Minibinder design against a YhbY-family protein from Rhodocyclaceae

The target is a putative RNA-binding protein of the YhbY family, from Rhodocyclaceae.

Target sequence: MLDITSEQRRALRARAHGLNPVVSIAQNGLSESVMREIARSLDSHELIKIRVYNDLREEREAYLKAICDQLDAAPVQHIGKLLVVWRPATEETAPTKARPAARRARAEPRRSKRSFQN

Starting binder sequence: GEYERERRSQRNDMKEFRAAFRVLRRLYRDGGVADFDEFLDAYYELKQNAKDLLEYPIPLEPDDERFYRRAQRLLAAARRALAAAQ

Backbone model:
């Protein structure tokens, strides 16, 4: 688990408020394939929101701990059914964030009207 | 069945929603945005819990619906307090 100061965590929380979730943990839970997807998302974005389809807060906290322990990420926040995690990219894992082709290919999935969320 | 599972999950979410409401209401009444980060965290917790409740395909029970409307009024007041403190 990556350690960060209270000041760092506060700044990361502020940055996270405008983010949309990029990974989901469905009813099947925190599988190896989901963990790999989270790792890739951290490599690409460093600061991410994870949507969790689990209505038990203690279980969502366990997911946050497991993710951060296994991926050496920092737990930034647990907000409702969202988890916020941060891991700075290294030279080995840093993606070319401004890579135009990758950006076009990773455009958010088609989003239907989200009326039931609002 | 699926209805019973959805209702049970919705009731669990309502417990978190009510707890988040109590936290934000206390901060709002006792000092407003005196600790801006604490207030902001409580505001977003309640706001997200409200959004999560909208994910259920079944309507809230009548008492929960009334509480939801109360919570929305608190969120509006808190949002204004946050804007004024910036």
């Amino acid at each position: 688990m990556l350690d960060i100061t209270s000041e760092q965590r506060r700044a990361l929380r502020a940055r996270a408020h405008g983010l949309n979730p990029v990974v989901s943990i469905a009813q099947n839970g925190l599988s190896e394939s989901v963990m790999r997807e989270i790792a890739r998302s951290l490599d690409s974005h460093e600061l991410i929101k994870i949507r969790v389809y689990n209505d038990l807060r203690e279980e969502r906290e366990a997911y946050l701990k497991a993710i951060c322990d296994q991926l050496d990420a920092a737990p930034v926040q647990h907000i409702g059914k969202l988890l916020v995690v941060w891991r700075p990219a290294t030279e080995e894992t840093a993606p070319t964030k401004a890579r135009p082709a990758a950006r076009r290919a990773r455009a958010e999935p088609r989003r239907s009207k989200r009326s039931f969320q609002n | 069945g699926e209805y019973e599972r959805e209702r049970r999950s919705q009731r669990n979410d309502m417990k978190e929603f009510r707890a988040a409401f109590r936290v934000l209401r206390r901060l709002y009444r006792d000092g407003g945005v005196a600790d801006f980060d604490e207030f902001l965290d409580a505001y977003y917790e309640l706001k997200q819990n409200a959004k999560d409740l909208l994910e259920y395909p079944i309507p809230l029970e009548p008492d929960d619906e009334r509480f939801y409307r109360r919570a929305q009024r608190l969120l509006a007041a808190a949002r204004r307090a946050l804007a004024a403190a910036q």

All structures and effects on binding described here are computational predictions, not measurements.

The first variant, N49L, is predicted to weaken binding. Asn49, in the binder's second helix, only grazes the target's Gly80, whereas leucine packs against it. The added contact does not explain the decline, and the starting design remains the current lead.

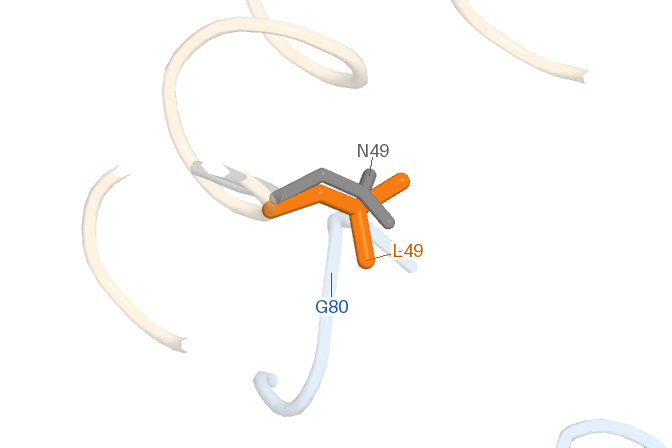
N49L beside the target's Gly80, with the old side chain gray, the new one orange and target residues blue. Here and below, any dashes link polar atoms that lie close in one sampled model; some don't hold up in repeat predictions, and the text doesn't count them.

E45M/N49K/Y56R greatly weakens predicted binding. No reliable placement on the target emerges. Methionine cannot keep binder Glu45's salt bridge to the target's Arg57, and the other edits bring positive charge near Gly80 and Lys81 on an already basic surface. Any of these changes could contribute.

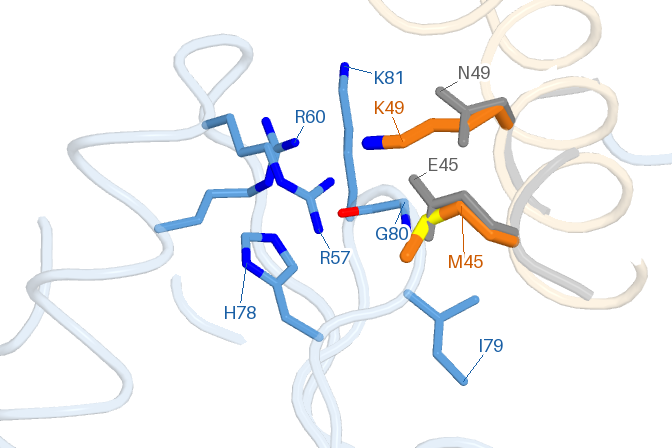
E45M and N49K laid onto the earlier pose, near the target's Arg57, Ile79 and Gly80.

With S9A/Q48S/E55F, binding is predicted to weaken. Binder Ala9 loses serine's hydrogen bond to the target's Asp55. Ser48 reaches Ile79 but not Gly80 or Leu82, which glutamine also covered, and Phe55 gives up a salt bridge to the target's Arg51. Every edit removes something, so none can be singled out.

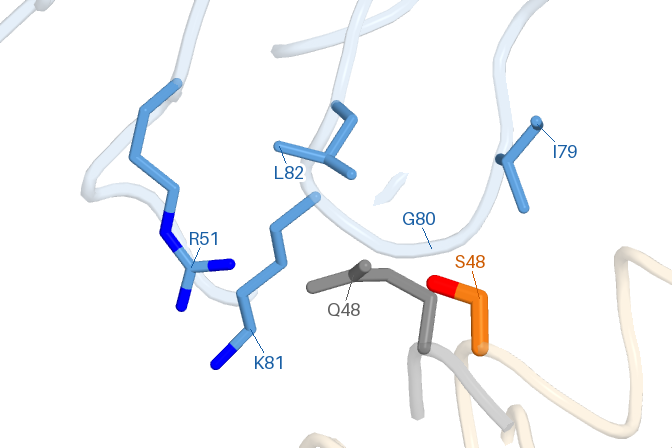
Q48S with the target's Ile79, Gly80 and Leu82.

Y44L/E45N/E65R is predicted to strengthen binding and becomes the current lead. Binder Tyr44 lay against the target's His17, while leucine packs on Arg13 and Ile79, plausibly a better nonpolar fit. Asn45 trades the salt bridge with Arg57 for a hydrogen bond, keeping its contacts with Ile79 and the Gly80 backbone. Binder position 65, in the third helix, makes no lasting contact either way. The gain belongs to the edits as a set.

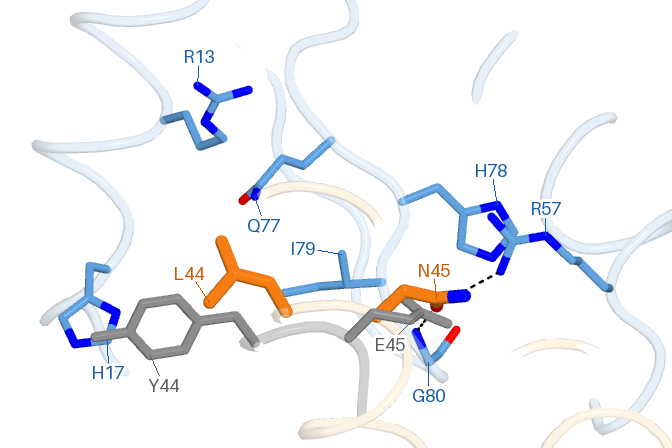
Y44L and E45N among the target's Arg13, His17, Arg57, Ile79 and Gly80.

Predicted binding falls sharply with S9R/N45Y/D52L, and the binder has no dependable docked position. In the current lead, binder Ser9 hydrogen-bonds to the target's Asp55, Asn45 sits against Arg57, Ile79 and Gly80, and Asp52 links Arg51 with Lys81. Bulkier replacements and the loss of an acid probably disrupt this polar network.

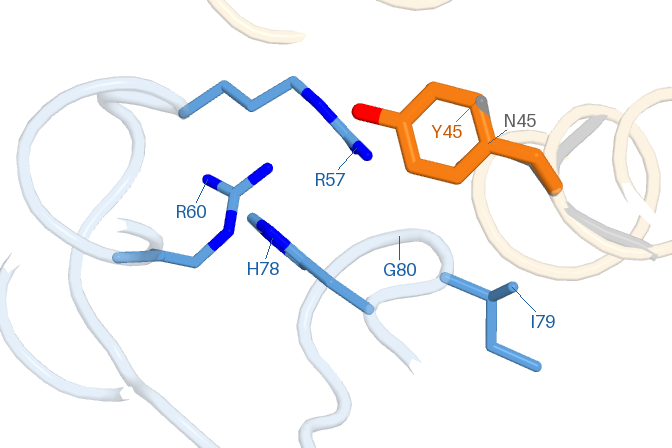
N45Y laid onto the earlier pose, near the target's Arg57, Ile79 and Gly80.

D13N/F36V/D37Q is predicted to weaken binding substantially. Binder Asn13 hydrogen-bonds to the target's Lys81 in place of a salt bridge, and position 36 has no stable contact before or after. Gln37 still touches Arg10 but loses aspartate's salt bridges to Arg10 and Arg13, a likely cost on this arginine-rich helix. Binder Asp41 also parts from Arg9, and Leu44 from Ile79.

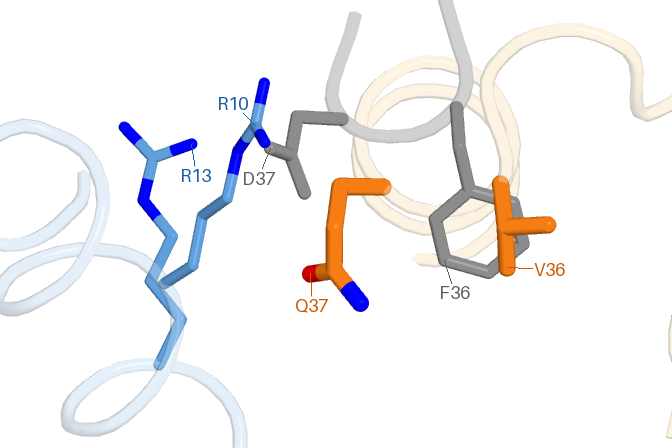
D37Q and F36V near the target's Arg10 and Arg13.

A large predicted loss of binding follows E16D/L44F/E55Q. Glu16, in the binder's first helix, pairs with the target's Arg57 and Arg60, but the shorter aspartate reaches only Arg60. Binder Phe44 leaves Arg13 and Ile79 for His17, the partner tyrosine had, and position 55 stays marginal at Arg51. Reduced reach at 16 and aromatic bulk at 44 are both plausible causes.

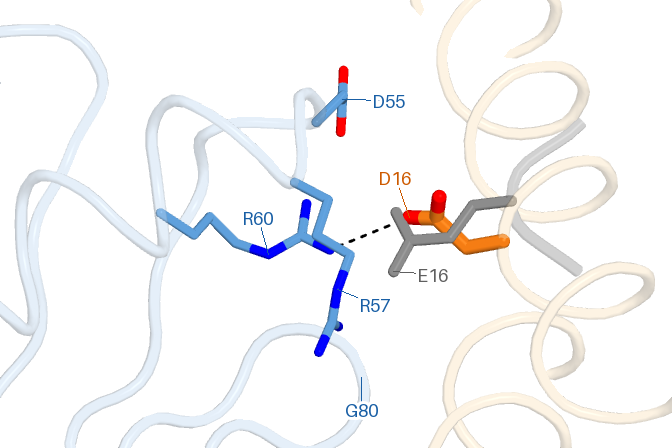
E16D with the target's Arg57 and Arg60.

E16K/Y56Q is expected to weaken binding severely. The binder's placement becomes uncertain. Its loop residue Tyr56 only brushes the target's Lys81 in the current lead, so suspicion falls on Lys16, which puts a positive charge where glutamate paired with Arg57 and Arg60.

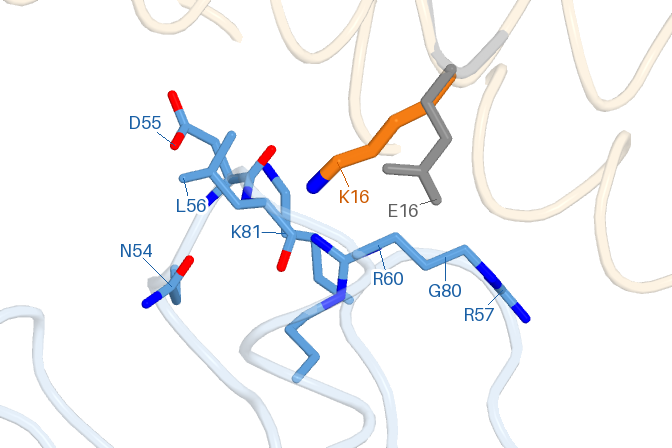
E16K laid onto the earlier pose, near the target's Arg57 and Arg60.

E6M/N12R strengthens predicted binding, and both edits carry forward. Binder Arg12 keeps asparagine's packing on the target's Asp55 and replaces its hydrogen bond with a salt bridge. Position 6 has no persistent contact, so the new charge pair on this acidic loop residue is the likelier source of the gain, though it is not tested alone.

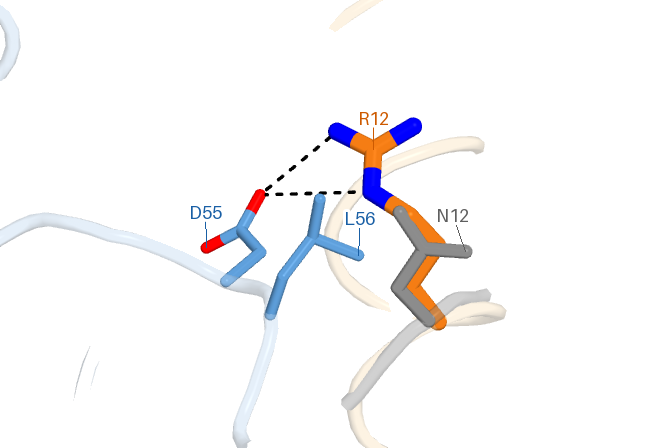
N12R with the target's Asp55 and Leu56.

D13S is predicted to strengthen binding and joins the current lead. Binder Asp13 formed a salt bridge with the target's Lys81 but also sat close to the like-charged Asp55. Serine hydrogen-bonds to Lys81 without that repulsion, which apparently outweighs the lost bridge. Asparagine removed the charge too, but its accompanying edits may have hidden any benefit.

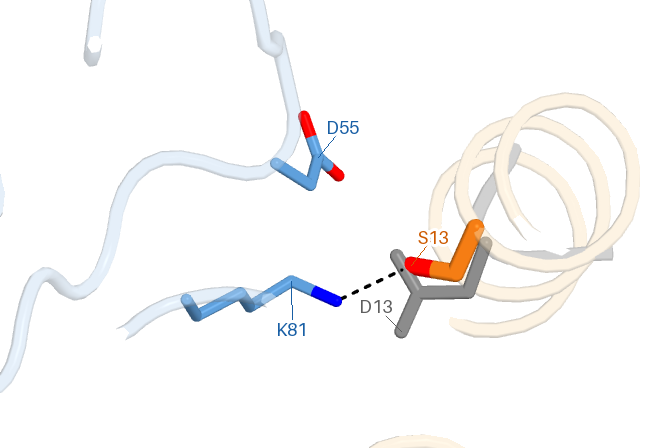
D13S with the target's Asp55 and Lys81.

For E16K/N49H/D52E, the prediction is much weaker binding. No convincing complex forms. Binder Lys16 again reverses the charge facing the target's Arg57 and Arg60, which may be enough. The effects of histidine near Gly80 and a longer acid between Arg51 and Lys81 cannot be separated from it.

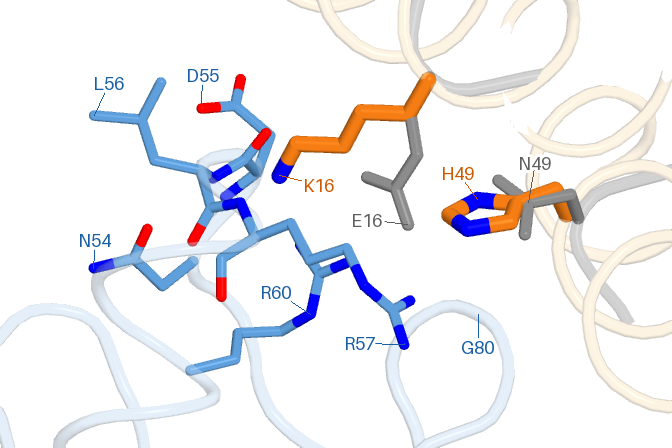
E16K and N49H laid onto the earlier pose, near the target's Arg57, Arg60 and Gly80.

Q48N is predicted to weaken binding markedly. Binder Gln48 lies across the target's Ile79, Gly80 and Leu82, while asparagine, a methylene shorter, touches only Ile79. Binder Leu40 and Leu44 also lose their packing on Arg13. As with serine here, the side chain seems too short to span the patch.

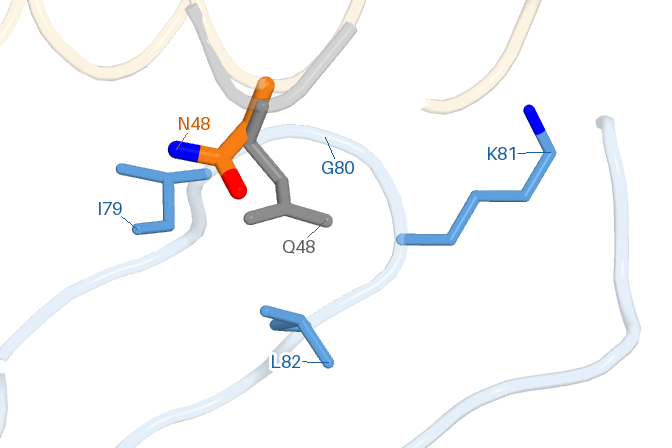
Q48N with the target's Ile79, Gly80 and Leu82.

F36L leaves predicted binding about the same and is not kept. In the current lead, binder Phe36 rests on the target's Arg10. Leucine drops that contact, which suggests it contributes little.

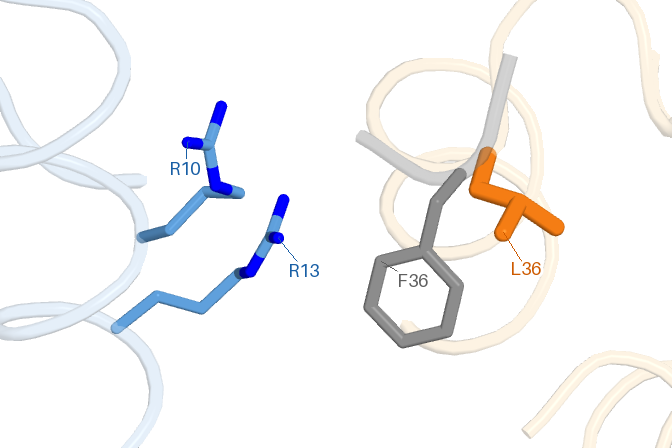
F36L near the target's Arg10 and Arg13.

E16H/D41E/Q48L brings a steep drop in predicted binding. The binder finds no well-defined position. His16 lacks the negative charge that paired with the target's Arg57 and Arg60, Glu41 lengthens the acid serving Arg9 and Arg13, and Leu48 replaces the glutamine spanning Ile79, Gly80 and Leu82. Their individual shares are unknown.

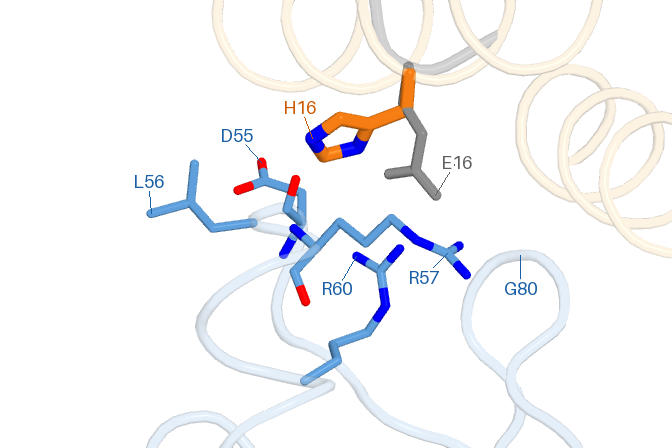
E16H laid onto the earlier pose, near the target's Arg57 and Arg60.

With E16Q/D37E, binding is predicted to weaken greatly. Binder Gln16 hydrogen-bonds to the target's Arg60 and the Asp55 backbone but forms no salt bridges, and Glu37 keeps Arg13 while losing Arg9. Binder Asn45 also loses its hydrogen bond to Arg57. A neutral amide appears to be a poor substitute for the charge at 16.

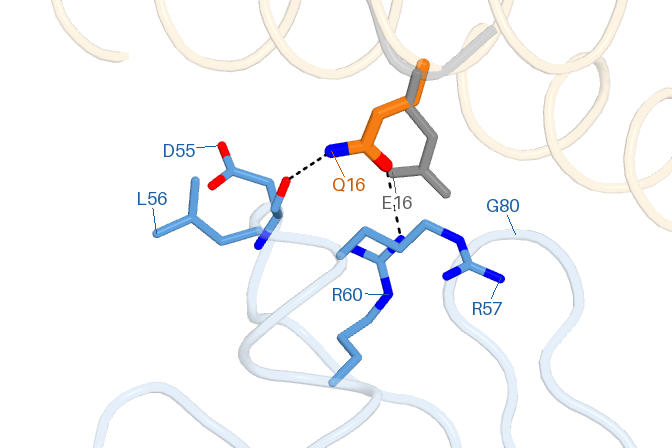
E16Q with the target's Asp55, Arg57 and Arg60.

D52N sharply weakens predicted binding. Binder Asn52 still packs on the target's Lys81 and hydrogen-bonds to its backbone, but the salt bridge to Arg51 disappears. A new hydrogen bond from binder Tyr56 to Lys81 does not compensate. Because the side chain's shape hardly changes, the result points to the charge itself.

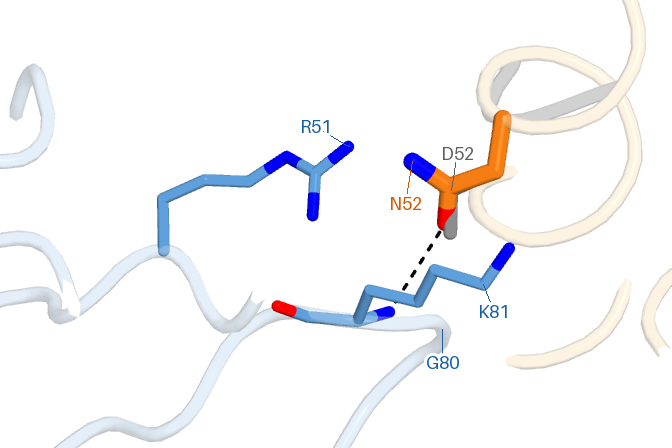
D52N with the target's Arg51 and Lys81.

S13F/D37L is predicted to weaken binding by a wide margin. Binder Phe13 packs on the target's Lys81 instead of hydrogen-bonding, and Leu37 leans on Arg10 instead of pairing with Arg9 and Arg13. Binder Leu40 and Leu44 lose their packing as well. Nonpolar contact seems unable to replace polar bonds at these charged sites.

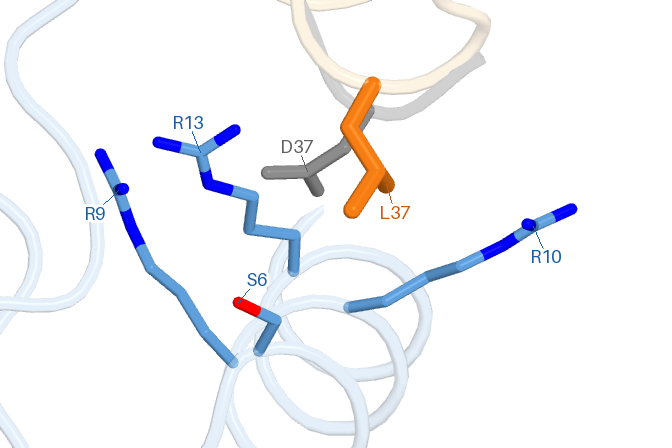
D37L with the target's Arg9, Arg10 and Arg13.

Weaker binding is predicted for D37E/N45E. Binder Glu37 keeps the target's Arg13 but switches from Arg9 to Arg10, and Glu45 regains the Arg57 salt bridge while leaving Ile79. Binder Leu40 and Leu44 lift off Arg13, and Asp41 loses Arg9. The longer side chains may unsettle the second helix despite their suitable charge.

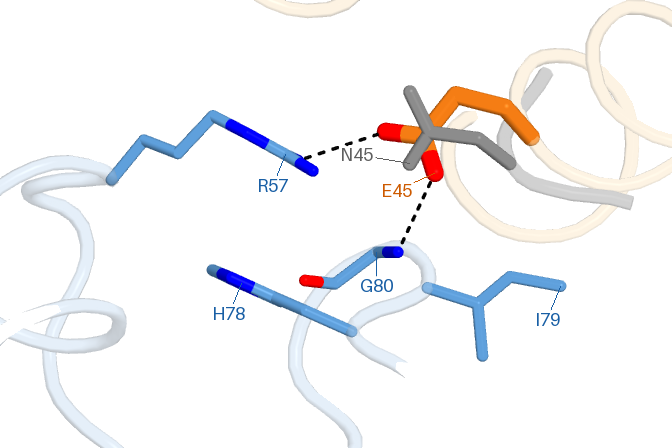
N45E with the target's Arg57, Ile79 and Gly80.

Q86A makes essentially no difference to predicted binding and is not kept. Neither glutamine nor alanine at the binder's C-terminus stays in contact with the target.

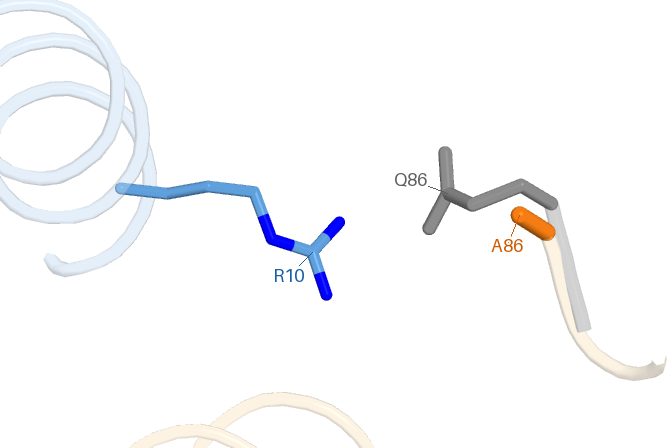
Q86A with the target's Arg10.

The best design overall carries E6M/N12R/D13S/Y44L/E45N/E65R. It is predicted to bind far more strongly than the starting design, with a confidently modelled interface.

Final binder sequence: GEYERMRRSQRRSMKEFRAAFRVLRRLYRDGGVADFDEFLDAYLNLKQNAKDLLEYPIPLEPDDRRFYRRAQRLLAAARRALAAAQ

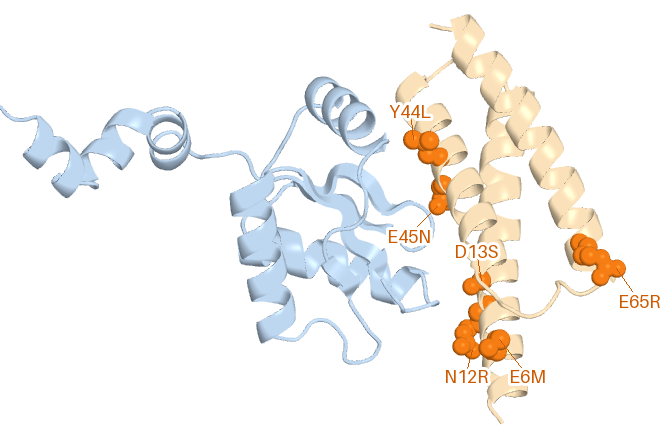
The final complex, with the target pale blue, the binder pale orange and side chains that differ from the start as orange spheres.

Against this largely basic surface, the predictions favor acids of the right length: binder Glu16 for the target's Arg57 and Arg60, Asp37 and Asp41 for Arg9 and Arg13, and Asp52 for Arg51 and Lys81. The target's Asp55 is the exception, and is best served by binder Arg12 and Ser9, with a small neutral Ser13 next door bonding to Lys81. In the middle of the interface, the favored arrangement has binder Leu40 and Leu44 against the target's Arg13, Leu44 and Asn45 against Ile79, and Gln48 reaching across Ile79, Gly80 and Leu82.

The clearest things to avoid, each tested alone, are neutralizing binder position 52, shortening 48 and leaving aspartate at 13. Evidence from combined edits also argues against replacing Glu16 or Asp37, and against aromatic side chains at 13, 44 or 45. Leucine at 49 is disfavored despite its added packing, while the lone edits at 36 and 86 have little predicted effect.